# Editing a minibinder against a bacterial cytidine deaminase

The starting design is a helical minibinder of 65 residues, directed at a bacterial cytidine deaminase.

Starting design: NPYIGMYIYIFIHEYYNSQDPADIQEFKRMLEEDGITPEEFFEELIKVAPKMAAELEAIKKRFLQ

Target: MTEPTLDDYKTLLAAAEAVKERAYAPYSRFRVGAAVLAKSGVSYSGCNVENVSFGLTLCAERVALASAVAAGEREFLAVAIATDKDEPVSPCGACRQVLAEFGGDMVVVLPGKNGPTLRPLDSLLPSGFGPADLPPPGGAPPPKE

Co-folded model of the target and the binder:
């Protein structure tokens, strides 16, 4: 796949929405679905899987990426993220770093009023998301990040 | 409060394992902006994960100083 079209991004976001419904989130009751689009044109889905030992919790983005890597993928074009919140929610800080391992030029696909909202992953790495957007805790003191 | 679940998600993924006082203050600020006290947050968290109550009470004490 050379460059994803708008329809490719819409399909990816729909996959994230669908897998969100399968999340295991008994502690937060906040469901997140993710779908990564590999350079091959194949997509891989994942949802959050919580654990009572909270440090063992897996975010949706990490599950999707790990599934893709296990299938032999190494290059990724986009990641779509869907949550129970009606407004766009950026990946959390840890998941941004996990995704960035495979390239900061990956496109983050979020829901929007007029179709998908597209953000380069690199545009999210040096800054946190705001409380309303639920960005990662990148609202941390500026010099530390 | 409609944001409690979202903040439990954020806590689990970003703040649960943090020992950094700056992270504690940041999370408290985020809660406050949406009208949630740390006491309310930890009360709700313990309700959904009662097996972790002793650990969560210890974490709560660090948040309330």
């Amino acid at each position: 796949m050379t460059e994803p079209t708008l329809d490719d991004y819409k399909t990816l976001l729909a996959a994230a929405e669908a897998v969100k419904e399968r999340a295991y989130a008994p502690y937060s009751r906040f469901r997140v679905g993710a779908a990564v689009l590999a350079k091959s044109g194949v997509s891989y889905s994942g949802c959050n899987v919580e654990n009572v030992s909270f440090g063992l919790t897996l975010c949706a983005e990490r599950v999707a990426l790990a599934s893709a890597v296990a299938a032999g993928e190494r290059e990724f074009l986009a990641v779509a993220i869907a949550t129970d919140k009606d407004e766009p929610v950026s990946p959390c800080g840890a998941c941004r770093q996990v995704l960035a391992e495979f390239g900061g030029d990956m496109v983050v696909v979020l829901p929007g009023k007029n179709g998908p909202t597209l953000r380069p992953l690199d545009s999210l790495l040096p800054s946190g998301f705001g409380p309303a957007d639920l960005p990662p805790p990148g609202g941390a003191p500026p010099p530390k990040e | 409060n409609p944001y409690i679940g979202m903040y439990i998600y954020i806590f689990i993924h970003e703040y649960y394992n943090s020992q950094d006082p700056a992270d504690i203050q940041e999370f408290k600020r985020m809660l406050e902006e949406d009208g949630i006290t740390p006491e309310e947050f930890f009360e709700e968290l313990i309700k959904v994960a009662p097996k972790m109550a002793a650990e969560l009470e210890a974490i709560k004490k660090r948040f309330l100083q």

The binder's first helix lies along the target: Met6 and Tyr9 meet the target's Phe30, Ile12 and His13 reach its Thr57, and Glu14 touches its Cys92 and hydrogen bonds to the backbone of its Gly93. The binder's third helix and the following loop cover the target's Tyr27, Val52 and Phe54.

All structures and effects on binding here are computed from a model of the interface, not measured. Each step edits the working design, the best so far, and is judged against it.

## The first helix and its surroundings

Step 1 changes the binder's Gly5, which only grazes the target's Ser28 and Phe30, to Leu. The edit is predicted to diminish binding. Leu5 reaches the target's Arg29 and the binder shifts, bringing Ile12 against the target's Tyr27 and His13 to its Asn48 and Glu50. The added bulk may push the helix out of a better position, despite these new contacts.

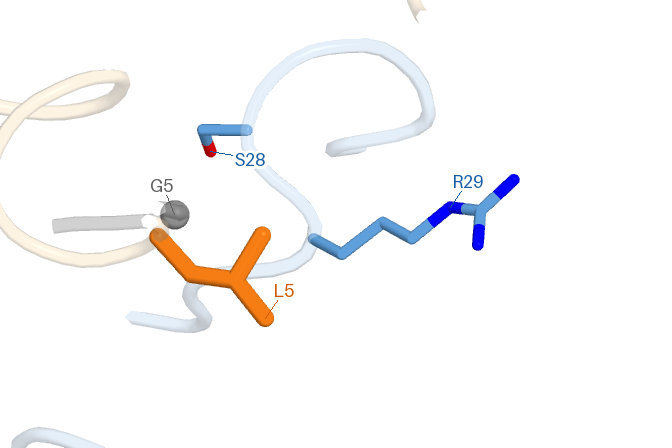
Gly5 to Leu near the target's Ser28 and Arg29, with the old residue gray, the new one orange and the target blue. Only one of the repeated predictions is pictured each time, with dashes for its possible hydrogen bonds; the text goes by what most predictions agree on, which may be fewer bonds.

Step 2 combines Gly5 to Asn, Ile12 to Asn, Asn17 to His and Leu45 to Phe. Ile12 and Leu45 both rest on the target's Phe54, while Gly5 and Asn17 make only glancing contact. Predicted binding falls sharply, and the model cannot place the binder reliably. A polar group beside Phe54 is a plausible cause, but no edit is isolated.

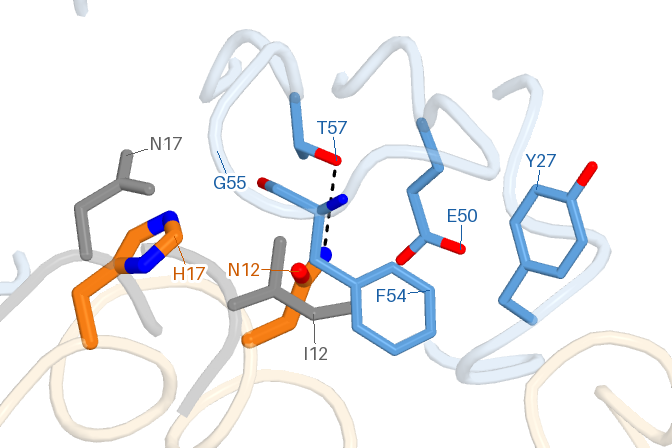
Ile12 to Asn and Asn17 to His, with the target's Tyr27, Glu50, Phe54, Gly55 and Thr57.

Step 3 takes Tyr3, which has no lasting contact with the target, to Asn. This is predicted to boost binding, and Asn3 joins the working design. It hydrogen bonds to the target's Lys85, probably because its short amide side chain presents an oxygen where the lysine can reach it.

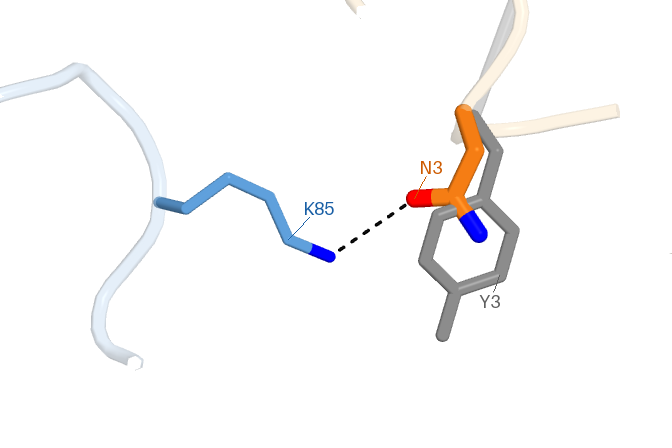
Tyr3 to Asn beside the target's Lys85.

Step 4 changes Tyr15, also without a steady partner on the target, to Ser. The model expects diminished binding. Ser15 stays out of contact, but the binder's Tyr16 loses the target's Gly55, and its Met52 loses the target's Phe54. The large ring may help hold those residues in place.

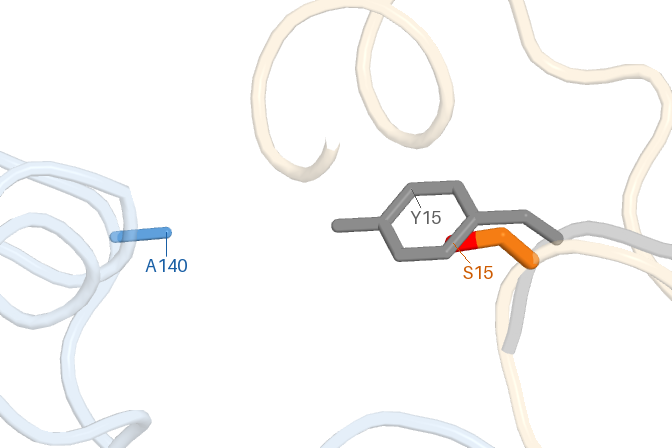
Tyr15 to Ser, with the target's Ala140.

## The loop after the third helix and outlying positions

Step 5 edits Lys51 to Gln, where the lysine just brushes the target's Val52. Predicted binding is essentially unchanged, so Lys51 stays. The glutamine sits more fully against Val52, apparently too small a gain to matter.

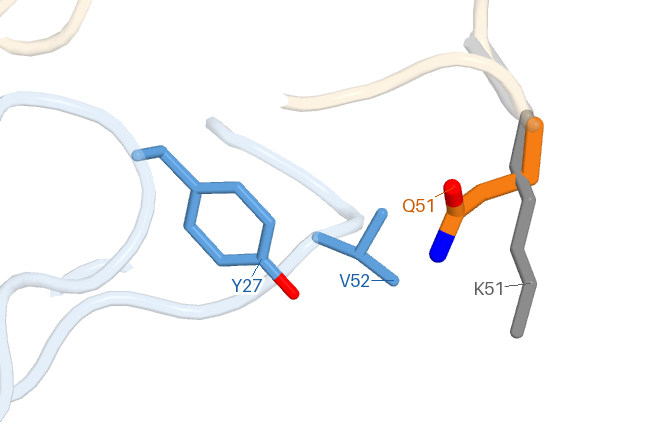
Lys51 to Gln near the target's Tyr27 and Val52.

Step 6 makes the edits Asn3 to Tyr, Asp20 to Ser, Met30 to Glu and Ile36 to Val. Of the old residues, only Asn3 engages the target, at Lys85. The set is predicted to diminish binding. None of the new residues holds a contact. Losing the hydrogen bond fits step 3, though the other edits may contribute.

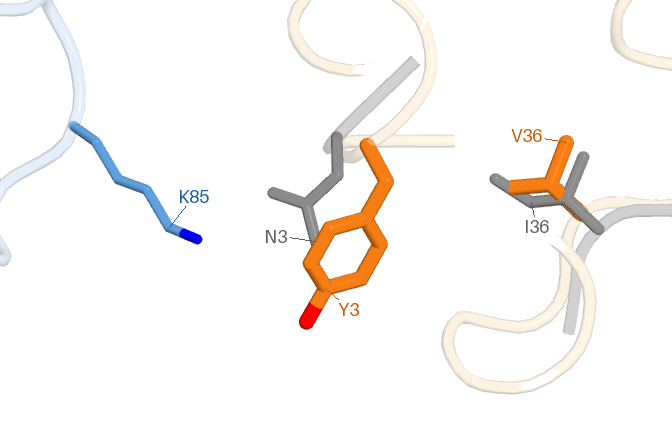
Asn3 to Tyr and Ile36 to Val, with the target's Lys85.

Step 7 changes the binder's Met52, lying against the target's Val52 and Phe54, to Ile. A boost in binding is predicted, and the edit is kept. Ile52 has the same partners, so the contacts alone do not explain the gain. A stiffer, branched side chain may fit this hydrophobic patch with less loss of freedom.

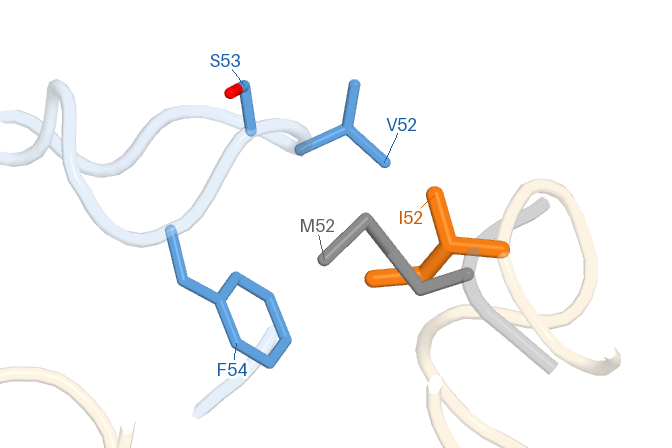
The binder's Met52 to Ile, with the target's Val52, Ser53 and Phe54.

## The face toward the target's Phe30 and Phe54

Step 8 edits Tyr9 to Gly, at a position where the ring lies on the target's Phe30 and Val32. This is predicted to diminish binding greatly. Gly9 keeps only a faint contact with the target's Ser28. Removing the ring probably leaves a cavity, and glycine also tends to loosen a helix.

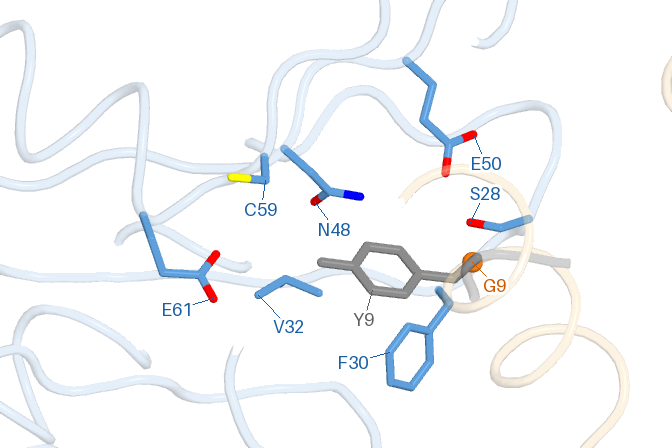
Tyr9 to Gly among the target's Ser28, Phe30, Val32, Asn48, Glu50, Cys59 and Glu61.

Step 9 brings Ile8 to Ala, Ile12 to Val, Leu45 to Val and Ala49 to Gly. Ile8 touches the target's Ser28, and the others meet its Phe54, with Ile12 also on Thr57 and Ala49 on Tyr27. Predicted binding drops steeply, and no trustworthy placement emerges. Every edit trims a nonpolar side chain, so together they probably hollow out the binding face.

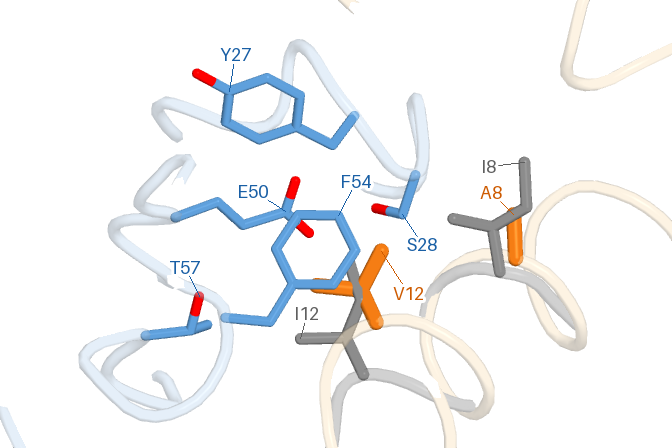
Ile12 to Val and Ile8 to Ala, with the target's Tyr27, Ser28, Glu50, Phe54 and Thr57.

Step 10 changes Asn17, in slight contact with the target's Gly55, to Lys. The model sees little effect on binding, and Asn17 remains. The lysine is just as marginal a partner for Gly55, as might be expected at the rim.

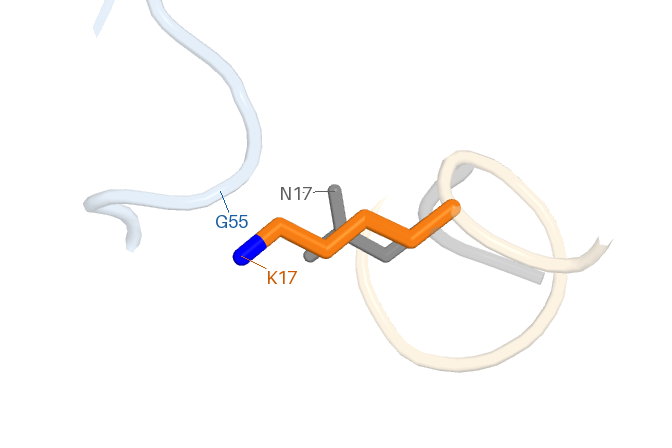
Asn17 to Lys near the target's Gly55.

Step 11 combines Gly5 to Arg, Tyr9 to Trp, Glu14 to Arg and Glu26 to Tyr. Tyr9 covers the target's Phe30 and Val32, and Glu14 holds its Cys92 and Gly93; Gly5 and Glu26 hardly touch it. The combination is predicted to diminish binding severely. The binder moves, with Arg5 meeting the target's Ser28 and Arg29, Trp9 adding its Val89, and Tyr26 reaching its Ser127. Arg14 loses the glutamate's contacts. Crowding and the lost hydrogen bond could both matter.

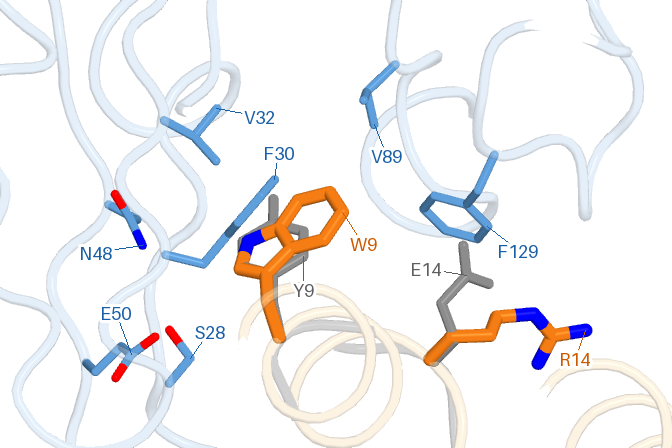
Tyr9 to Trp and Glu14 to Arg, with the target's Ser28, Phe30, Val32, Asn48, Glu50, Val89 and Phe129.

Step 12 makes the edits Tyr9 to Phe, Phe11 to Val, Ile12 to Tyr and Glu14 to Asn. The old residues span the target's Phe30, Val32, Phe54, Thr57, Cys92 and Gly93. A large loss of binding is predicted, with no dependable model of the complex. Tyr12 may be too bulky, but with so many changes even the value of Tyr9's hydroxyl stays unknown.

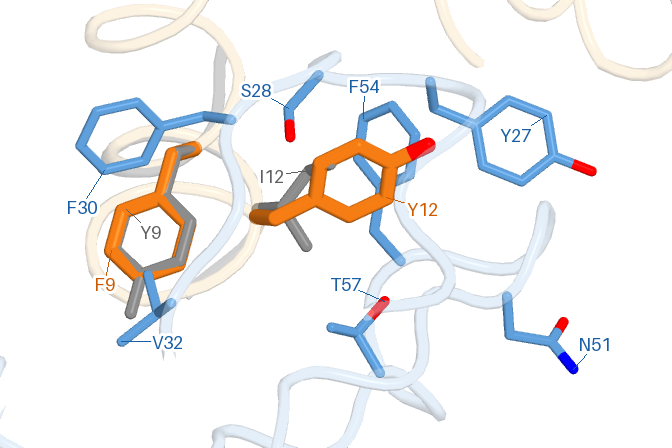
Tyr9 to Phe and Ile12 to Tyr, with the target's Tyr27, Ser28, Phe30, Val32, Asn51, Phe54 and Thr57.

## The rim, the third helix and the binder's outer surface

Step 13 combines Asn17 to Lys, Lys47 to Arg, Lys51 to Gln and Phe63 to Tyr. Asn17 skims the target's Gly55 and Lys51 now rests on its Val52, while the other two have no steady contact. The set is predicted to boost binding, and all four edits are carried forward.

Lys17 settles against Gly55, Gln51 keeps Val52, and Tyr63 remains out of contact. Arg47 comes near the target's Arg29, a pairing of like charges that would normally be unfavorable. Lys17 and Gln51 each did little alone, so the source of the gain is unclear.

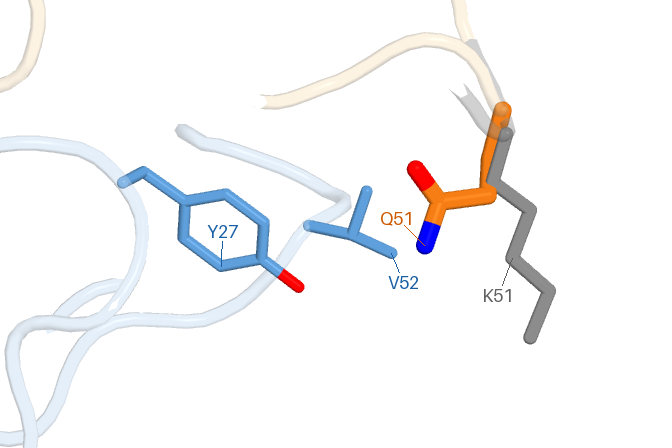
Lys51 to Gln, with the target's Tyr27 and Val52.

Step 14 takes Glu32, on the second helix and clear of the target, to Ala. Binding is predicted to stay much the same, and the edit is set aside. Ala32 is also out of contact, which probably explains the indifference.

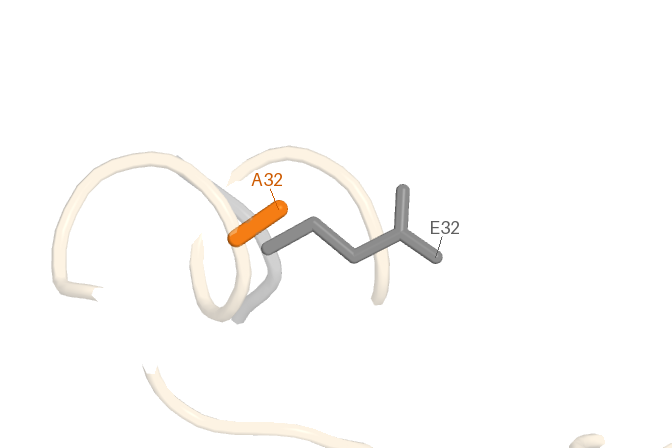
Glu32 to Ala, with no target residue close enough to be drawn.

Step 15 changes Leu45 to Met, Ala49 to Ile, Gln51 to Ala and Ile52 to Met. Between them, the old residues cover the target's Tyr27, Val52 and Phe54. The model expects greatly diminished binding. Met45 and Ile49 keep their partners, but Ala51 scarcely reaches the target's Val52 and Met52 loses it. A thinner hold on that valine, or crowding by Ile49, may be responsible.

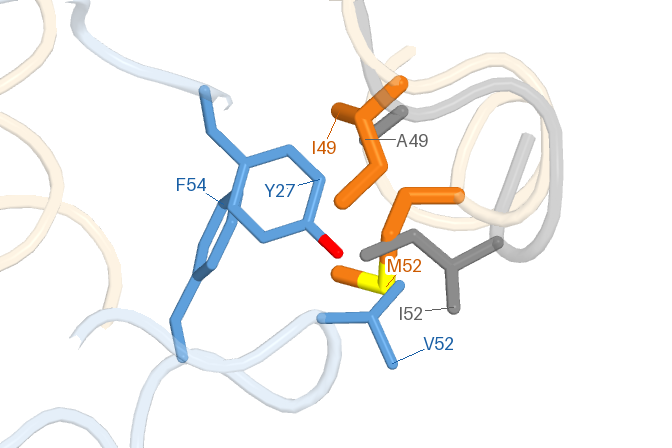
Ala49 to Ile and Ile52 to Met, with the target's Tyr27, Val52 and Phe54.

## The first helix near the target's Cys59, and the amino terminus

Step 16 edits His13 to Asn, where the histidine lies against the target's Thr57, Cys59 and Cys92. Predicted binding holds roughly level, and His13 stays. Asn13 touches those residues and the target's Ala94 only lightly, suggesting that close packing here is not essential.

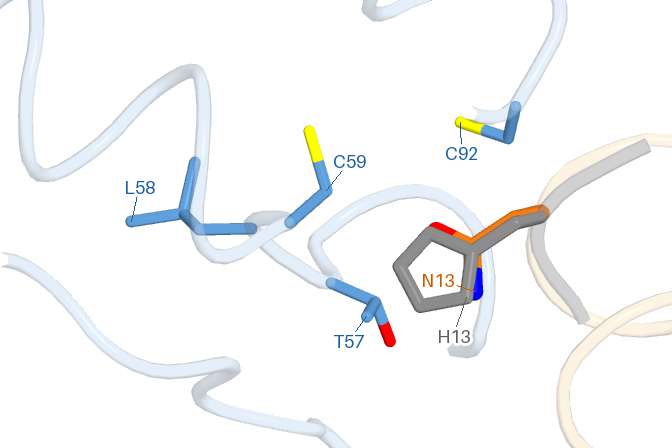
His13 to Asn, with the target's Thr57, Leu58, Cys59 and Cys92.

Step 17 changes Pro2, which makes no steady contact, to Glu. No appreciable change in binding is predicted, so Pro2 is retained. The glutamate finds no partner on the target either.

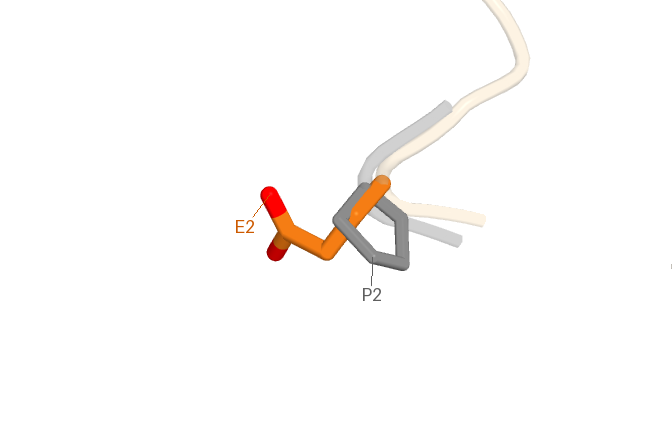
Pro2 to Glu, with no target residue near enough to be shown.

## What the target wants from a binder

The best design is the one from step 13, carrying Asn3, Lys17, Arg47, Gln51, Ile52 and Tyr63. Its interface is modelled with confidence, and it is predicted to bind far better than the starting design.

Final design: NPNIGMYIYIFIHEYYKSQDPADIQEFKRMLEEDGITPEEFFEELIRVAPQIAAELEAIKKRYLQ

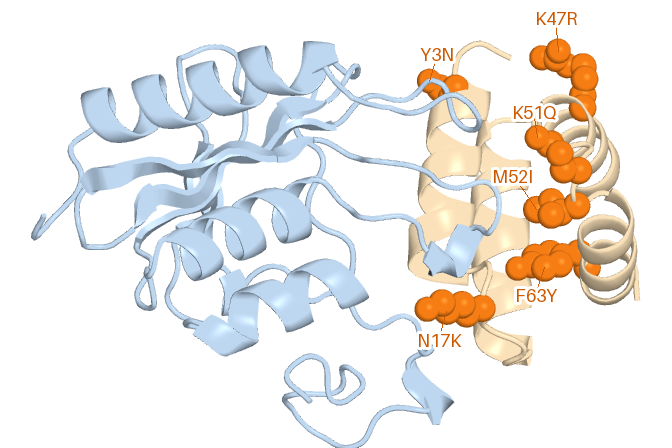
The final complex, with the target pale blue, the binder pale orange and side chains that differ from the start as orange spheres.

The predictions favor a large ring at binder position 9, here Tyr, against the target's Phe30 and Val32. They also favor a fitted hydrophobic surface around the target's Tyr27, Val52 and Phe54, supplied by the binder's Ile12, Tyr16, Leu45, Val48, Ala49 and Ile52. Within it, only Ile52 is tested alone, and it is preferred to Met.

At the edge, Asn3 offers the target's Lys85 a hydrogen bond. Glu14 appears worth keeping beside the target's Cys92, although it is only edited in groups. Binder positions 2, 13, 17 and 32 tolerate the single edits tried.

The predictions argue against bulk at position 5, stripping the ring from position 9, and shrinking several nonpolar contacts at once. They also caution against cutting down Tyr15, which seems to support the interface without steadily touching the target.